# A minibinder against LL-diaminopimelate aminotransferase

The surface to be covered on LL-diaminopimelate aminotransferase was a largely hydrophobic patch of helix and loop, next to a stretch of sheet with more polar side chains. A 93-residue minibinder lay across both.

Target sequence: MTTLFNGASNIAQYGGMAALEDEGLAEMKSLVPYYMENAAIIKKALDAKGLKTCGGINAPYVWAHFPGRKSWDVFSEILEKCQIVTTPGSGFGPAGEGFIRFSAFGHREDFSEAVKRLESL

Starting binder: SRREVEVAVTRPDGERFPDRLTPREGYVIHLASAGGIPLEVRLPRGLSVRTIKEAMRRALALFRELRRPELRDAEAIREAVRELAASLLELIS

Here is the predicted structure of the unmutated complex.
Amino acid sequence: MTTLFNGASNIAQYGGMAALEDEGLAEMKSLVPYYMENAAIIKKALDAKGLKTCGGINAPYVWAHFPGRKSWDVFSEILEKCQIVTTPGSGFGPAGEGFIRFSAFGHREDFSEAVKRLESL
Amino acid sequence: SRREVEVAVTRPDGERFPDRLTPREGYVIHLASAGGIPLEVRLPRGLSVRTIKEAMRRALALFRELRRPELRDAEAIREAVRELAASLLELIS
């Protein structure tokens, strides 16, 4: 699969290609349910803000769509208002413009905090 | 101010460059995509939005390079990771 994104549904299938290859991936696989719970936490908060989201089903990334906005501008806004570092979707190619990707890798406590910070968005 | 910037890459065979660090404080940039090599950058607290934005821009530039299949040489990857780390240390100093 290429790194170009064609919209929210294509983005949702992006993480399903995360490779499983050897013993190191077996250890990563044991942590996947934990990260997917983090993803559900973030997705719920973003949904509550009225954002269209996808992902967080097959990989620990949640995409949010900000129609008509530049990904880098939204990146700066989320960082300024919420102190949350995200990834601008345009960083993955032009099809990602207007999208922000939230990573769910990390400790649960950070995601409980992120939910609180997202209230400022 | 913290003296630490951590940049890490996990190769397809599970090996990580450089080795892991203790619990995070500050900001984490984590880049991964299908077929790509995951890249992680850890930045200290207290950085401005402008500085973090520039750090993200540089991390994305390296991430794009690491997605190219022809760049599979472990030594080239290690060198690029060191260069990014040095560049980010200068950025935050």

Every structure here is a model, and every verdict on binding is a prediction drawn from such models, with nothing measured.

The binder's first helix, from V49 to R64, ran along target residues W72, F75, L79, P88 and F92. Its third strand and the following loop, from Y27 to A32, met the target's V85, T87, Y61 and R101. Edits always refer to the binder, and each trial was made on the parent, the best design up to that point.

## The third strand and its neighbours

In trial 1, with R24Q, Y27A, L31A and K53R, the complex was predicted to form less readily. Binder Y27 had rested on target V85, L31 on T87, and K53 on W72 and F75. The two alanines probably gave up useful packing, but the variant had no reliable pose, and no single edit could be blamed.

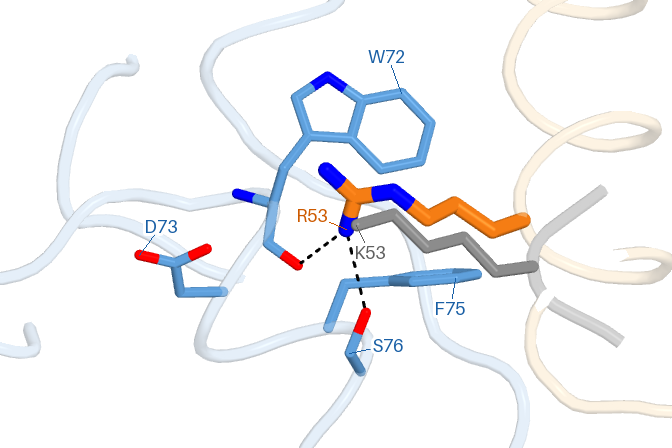
K53R beside target W72, F75 and S76, with the old side chain gray, the new one orange and target residues blue. Each close-up shows one of several predicted models, with close polar atoms joined by dashes; the text follows the consensus of the predictions, so the two can differ.

Trial 2 combined R24L, L31S, A32L and R57L, and greatly destabilized the modelled complex. Binder A32 had sat against target Y61, with its backbone hydrogen-bonded to R101. Leucine may have been too large there, while serine offered T87 less surface than L31 had. The model could not settle on a placement, so both remained guesses.

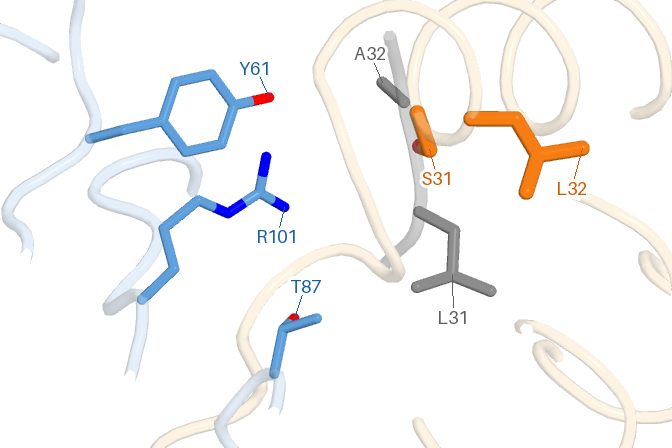
A32L and L31S near target Y61, T87 and R101.

As a result of A34P and K53R in trial 3, predicted affinity roughly held, and the parent stayed. The pose shifted, and proline lost alanine's faint touch on target T3. Arginine kept lysine's packing on W72 and F75 and added hydrogen bonds to S76 and the W72 backbone. New bonds need not pay, perhaps because exposed polar groups already bond well to water.

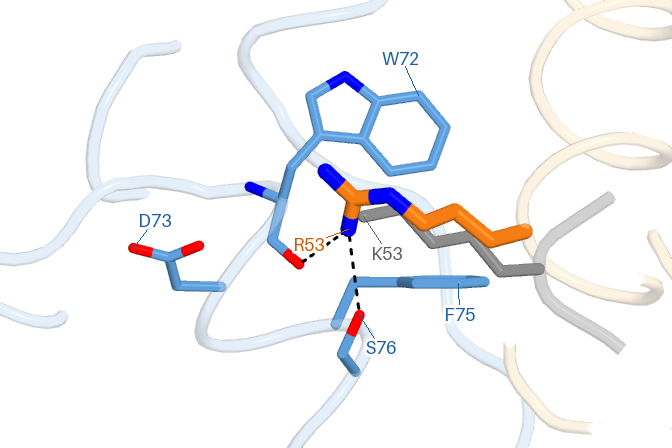
K53R with target W72, D73, F75 and S76.

## The helix face and the nearby loop

In silico, trial 4's Y27R, A34K, M56D and R64D lowered affinity. Binder M56 had nestled among target W72, F75 and P88, and burying a charged aspartate in such a place is usually costly. Y27's packing on V85 and R64's hydrogen bond to the G91 backbone were also at stake, and no dependable pose emerged to separate these effects.

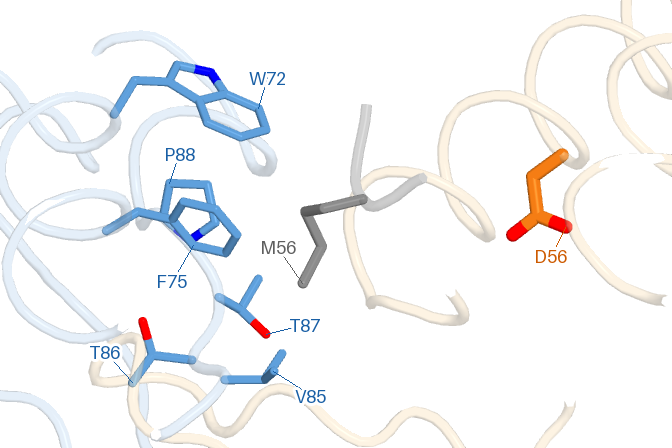
M56D, laid onto the parent's pose, near target W72, F75 and P88.

Trial 5 set M56V alone against the parent, and the predicted advantage went to the parent. Valine is hydrophobic, yet the variant could not be placed with confidence. Apparently the target's W72, F75 and P88 needed the reach and flexibility of methionine, which a short, branched side chain could not supply.

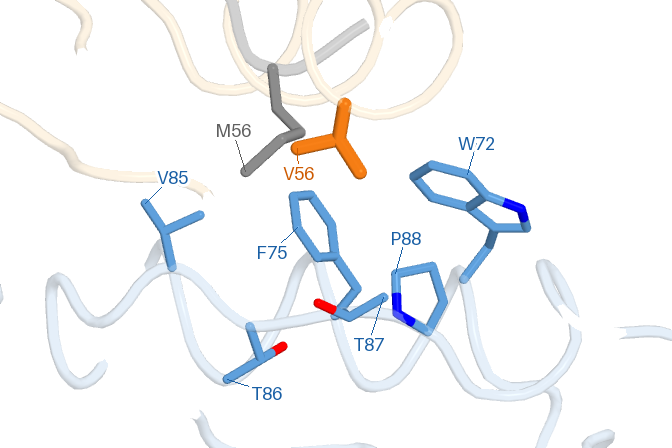
M56V among target W72, F75, T87 and P88.

Relative to the parent, trial 6's I29E, I52V, K53I and R67D seemed to strongly disfavor the modelled complex. Binder I52 had leaned on target L79, K53 had lain along W72 and F75, and I29 had grazed V85. Shorter helix side chains and a new charge on the strand were both plausible causes, though the pose was too uncertain to say.

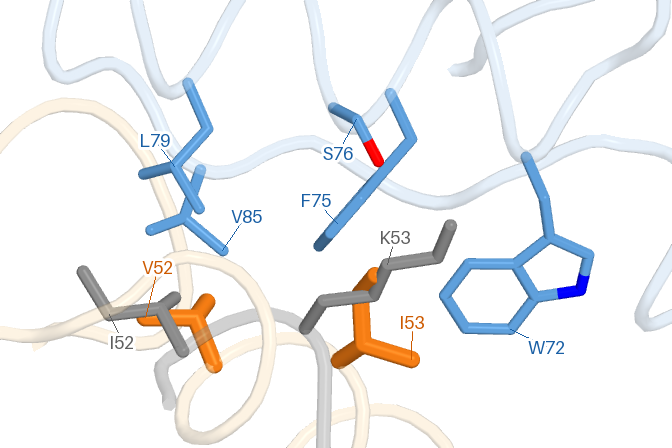
K53I and I52V near target W72, F75 and L79.

With A34P alone in trial 7, the complex was expected to form about as readily, and the edit was not kept. In a shifted pose, a slight brush with target T3 gave way to packing on E21. This loop position evidently tolerated proline without profiting from it.

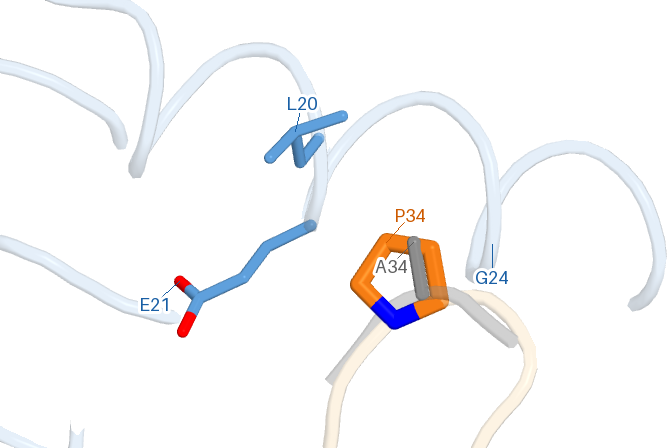
A34P near target L20, E21 and G24, with the old binder laid onto the new pose.

Trial 8, L60A, destabilized the predicted complex. The binder's leucine had bridged target W72, P88 and G91, and with alanine the model found no convincing arrangement. Since nothing else changed, the likely cause was the loss of hydrophobic bulk against the tryptophan and proline rings.

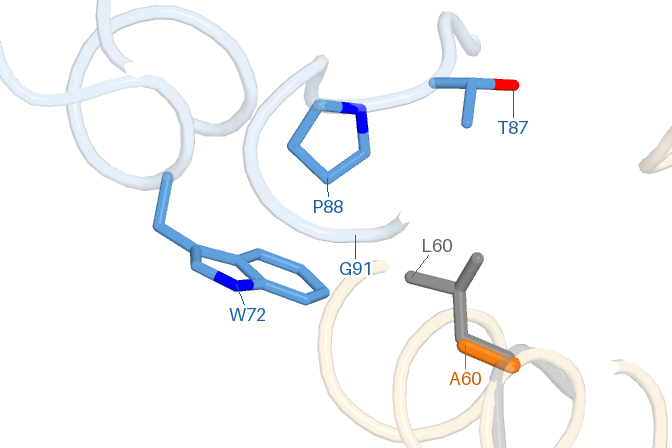
L60A, laid onto the parent's pose, facing target W72, P88 and G91.

After P12R, L31N, M56F and R57Q in trial 9, computed affinity fell sharply, and the binder's position became uncertain. A rigid phenylalanine may not have fitted where methionine had bent among target W72, F75 and P88. However, the binder's L31 on T87 and R57 on W72 were replaced too, so the cause was unresolved.

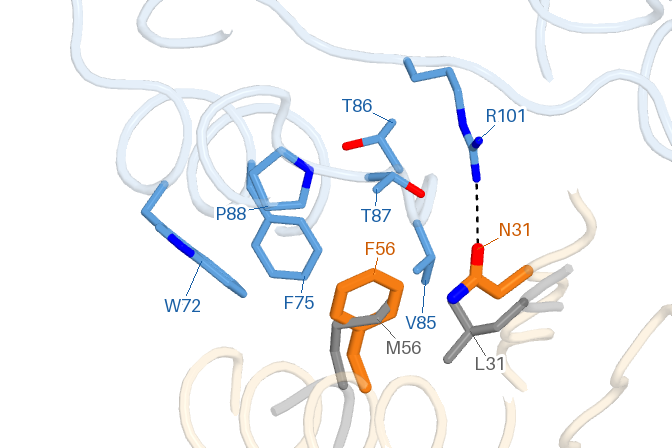
M56F and L31N near target W72, F75, T87 and P88.

Trial 10's R24M, R45M, R57Q and L60Q lowered affinity in silico. Binder R24 and R45 had made no lasting contact, whereas R57 and L60 had both covered target W72. Glutamine at position 60 would put a polar amide on a greasy surface, a reasonable suspect, although there was no trustworthy pose to inspect.

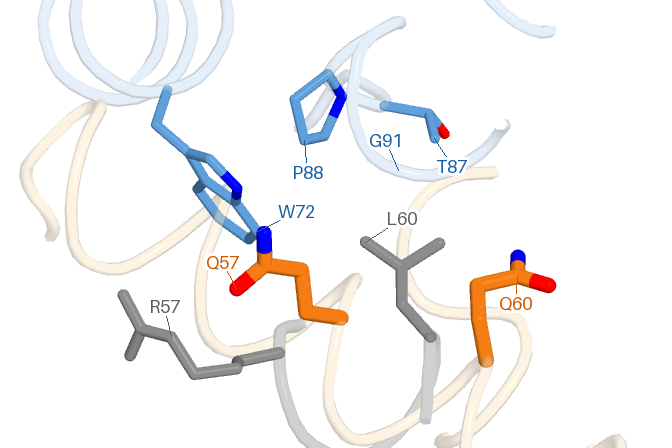
L60Q and R57Q, laid onto the parent's pose, by target W72, P88 and G91.

In trial 11, R24E, V28A, R57E and L60V lost to the parent on predicted binding, again without a well-defined complex. Valine probably fell short of the target's W72 and P88, in keeping with the alanine result at position 60. Reversing the charge of binder R57, beside W72, could also have contributed.

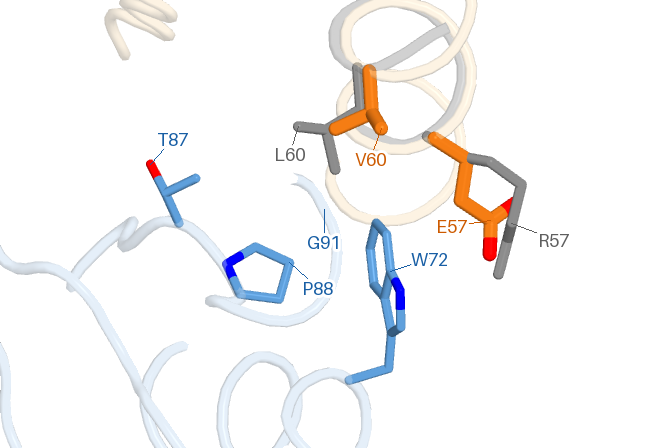
L60V and R57E near target W72, P88 and G91.

## Around the target's sheet

Compared with the parent, H30D and R64P in trial 12 appeared to favor the modelled complex, and this variant became the parent. Binder H30 had hydrogen-bonded to target Y61 and, through its backbone, to R101, while touching F105. In the shifted pose, aspartate packed on S103 and hydrogen-bonded to it, a natural pairing of carboxylate and hydroxyl. Proline gave up R64's bond to the G91 backbone. The aspartate was the more obvious explanation, but neither edit was tested alone.

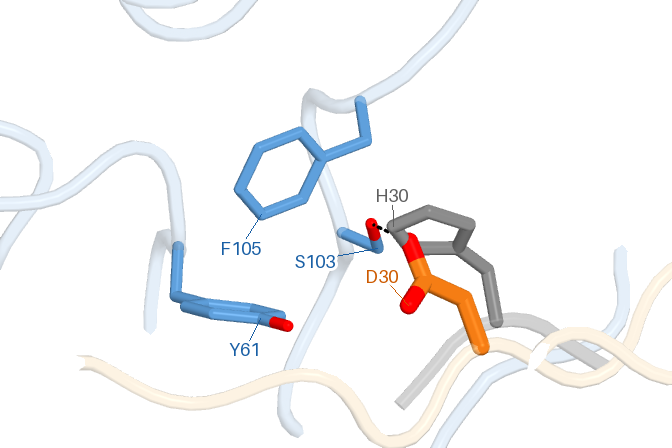
H30D with target Y61, S103 and F105, the old binder laid onto the new pose.

Given A32W and M56I in trial 13, the complex was predicted to form far less readily, and no clear pose survived. Binder A32 now only skimmed target Y61 and R101, but tryptophan may still have overfilled the space. Isoleucine, branched like valine, may have fitted poorly where M56 had touched W72, F75, T87 and P88.

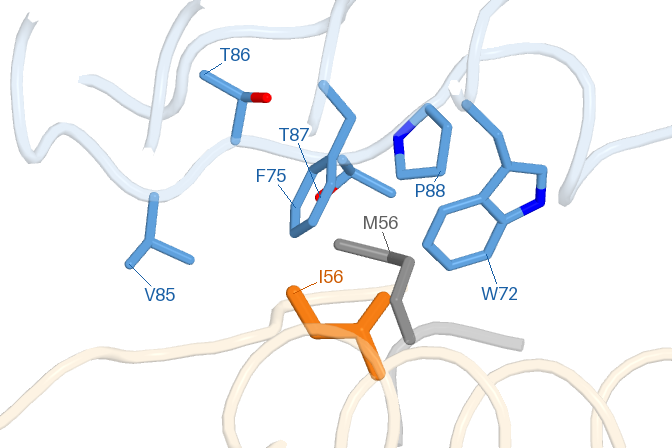
M56I among target W72, F75, T87 and P88.

Trial 14 made only S33R, which severely destabilized the computed complex. The binder's serine had no persistent target contact, and the arginine variant lacked a credible pose, so contacts did not explain the loss. A long, charged side chain may simply have been unwelcome in this loop.

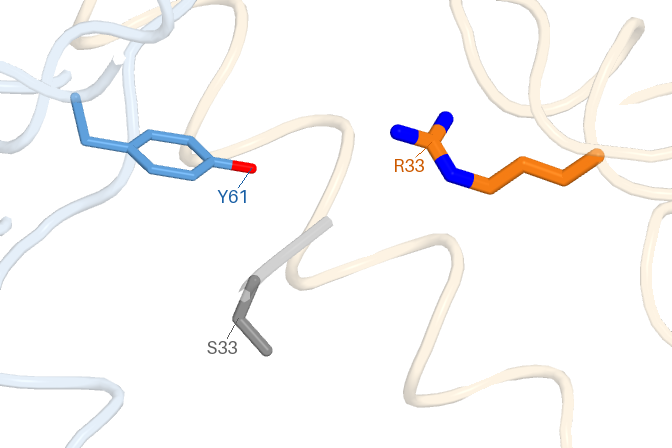
S33R, laid onto the parent's pose, near target Y61.

Following E15M, V28I, I37M and R57Q in trial 15, predicted affinity dropped steeply, leaving the placement in doubt. Of these binder residues, only R57, on target W72, had made a firm contact, while V28 had brushed V85. Every variant that replaced R57 had fared poorly, but always with other edits alongside.

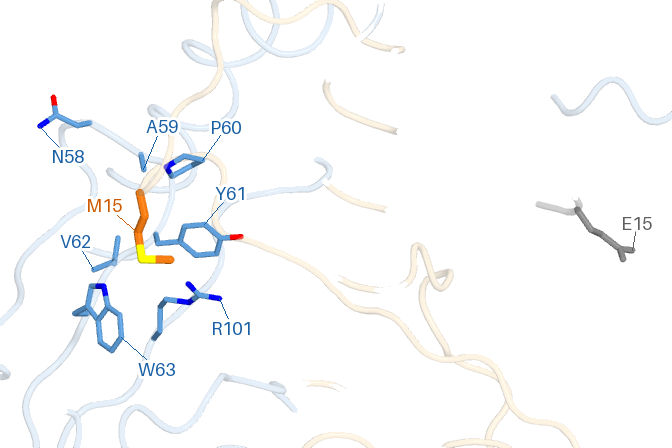
E15M, laid onto the parent's pose, near target Y61, W63 and R101.

In silico, trial 16's P38R raised affinity greatly, and it was carried forward. Proline, on the binder's fourth strand, had made no regular contact. With the pose shifted, arginine reached target F105 and packed against it. Its long chain and flat, charged tip suit an aromatic ring, which may explain the gain, although removing proline could also have eased the strand.

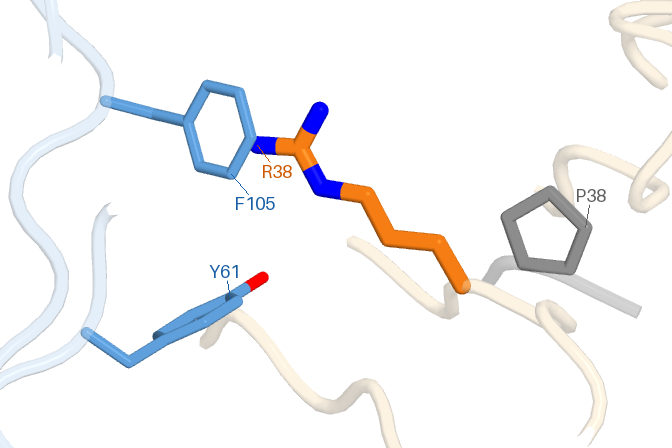
P38R with target Y61 and F105, the old binder laid onto the new pose.

## The edges of the aromatic patch

Trial 17 pitted K53R alone against the parent, and predicted binding was about level, so lysine stayed. The pose moved, and arginine again packed on target W72 and F75 while hydrogen-bonding to S76 and the W72 backbone. The packing that both side chains shared seemed to be what mattered.

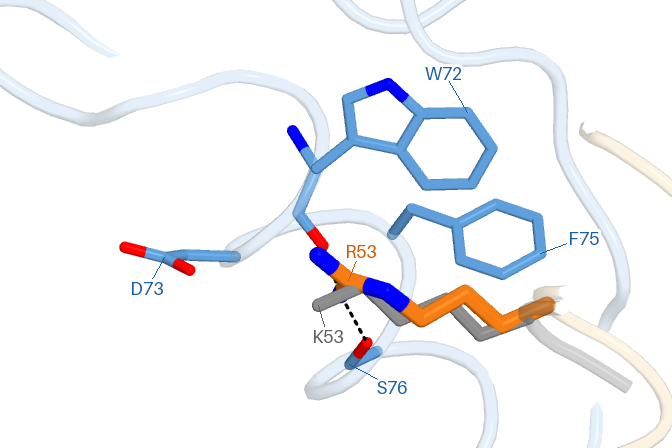
K53R against target W72, F75 and S76.

Relative to the parent, trial 18's S33L, A34P, G36S and I37P seemed to favor complex formation in the model, and all four were kept. None of these binder positions had held a steady contact, and only the new leucine gained one, on target F92. As the pose shifted, binder F63 also packed on F92 and the D30 backbone bonded to T87, while Y27 left L79. Covering the phenylalanine was a plausible benefit, as was stiffening the loop with prolines, but the credit belonged to the set.

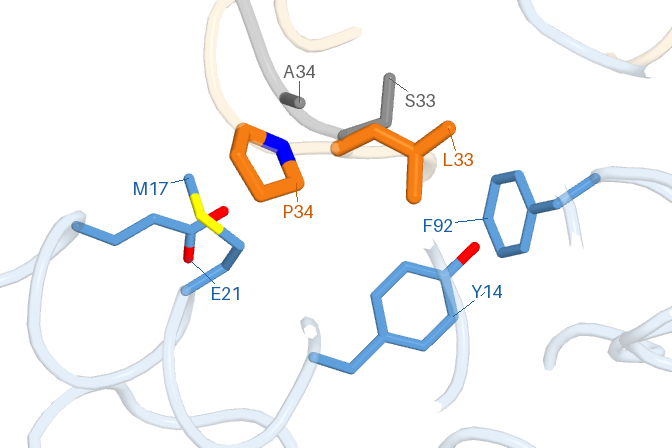
A34P and S33L near target M17, E21 and F92, with the old binder laid onto the new pose.

With K53R on this parent in trial 19, the complex was predicted to form about as readily, and the edit was dropped. Arginine retained the packing on target W72 and F75 and bonded to S76, but binder R57 lost its contact with W72, possibly offsetting any gain.

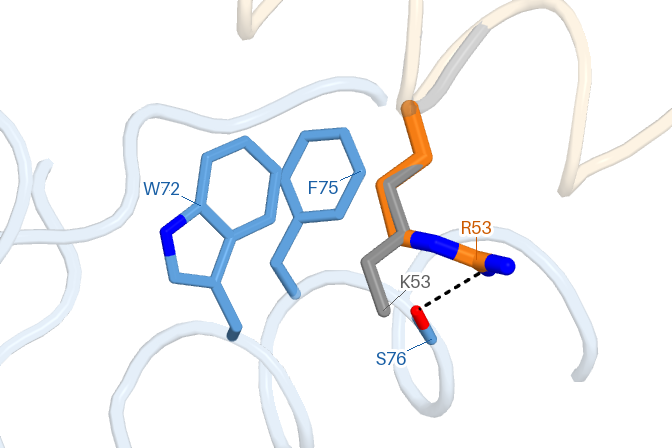
K53R beside target W72, F75 and S76, with the old binder laid onto the new pose.

## The whole interface

The best design came from trial 18 and carried H30D, S33L, A34P, G36S, I37P, P38R and R64P. It had a confidently modelled interface and was predicted to bind far better than the start.

Final binder: SRREVEVAVTRPDGERFPDRLTPREGYVIDLALPGSPRLEVRLPRGLSVRTIKEAMRRALALFPELRRPELRDAEAIREAVRELAASLLELIS

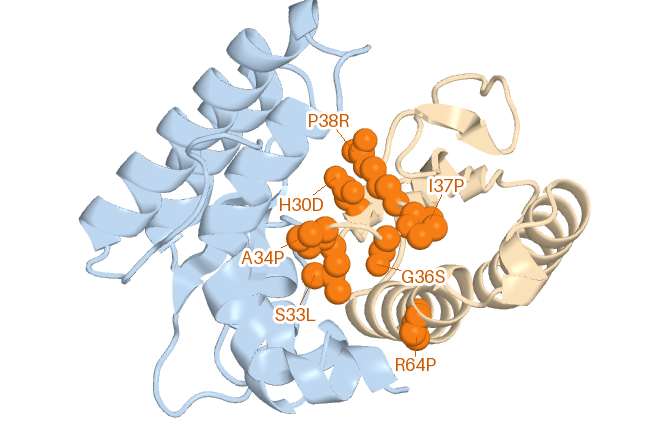
The final complex, with the target pale blue, the binder pale orange and side chains that differ from the start as orange spheres.

On the binder's helix, the predictions favored flexible methionine at 56 against target W72 and F75, and leucine at 60 against W72, the two choices supported by single edits. Either lysine or arginine served at 53. V49 and I52 covered target L79, and R57 lay on W72, though their individual worth was untested.

Along the binder's strands and loop, the models favored arginine at 38 against target F105. With less certain credit, they favored aspartate at 30, which finally bonded to target Y61 and S103, and leucine at 33, joining binder F63 on target F92. The favored design also kept Y27 on target V85, L31 on T87 and a small alanine at 32 beside Y61.

The predictions argued most directly against shortening binder positions 56 or 60 and against arginine at 33. More tentatively, they discouraged bulk at 32 and polar replacements at 31, 56 or 60. Above all, they favored well-fitted packing on the target's aromatic rings.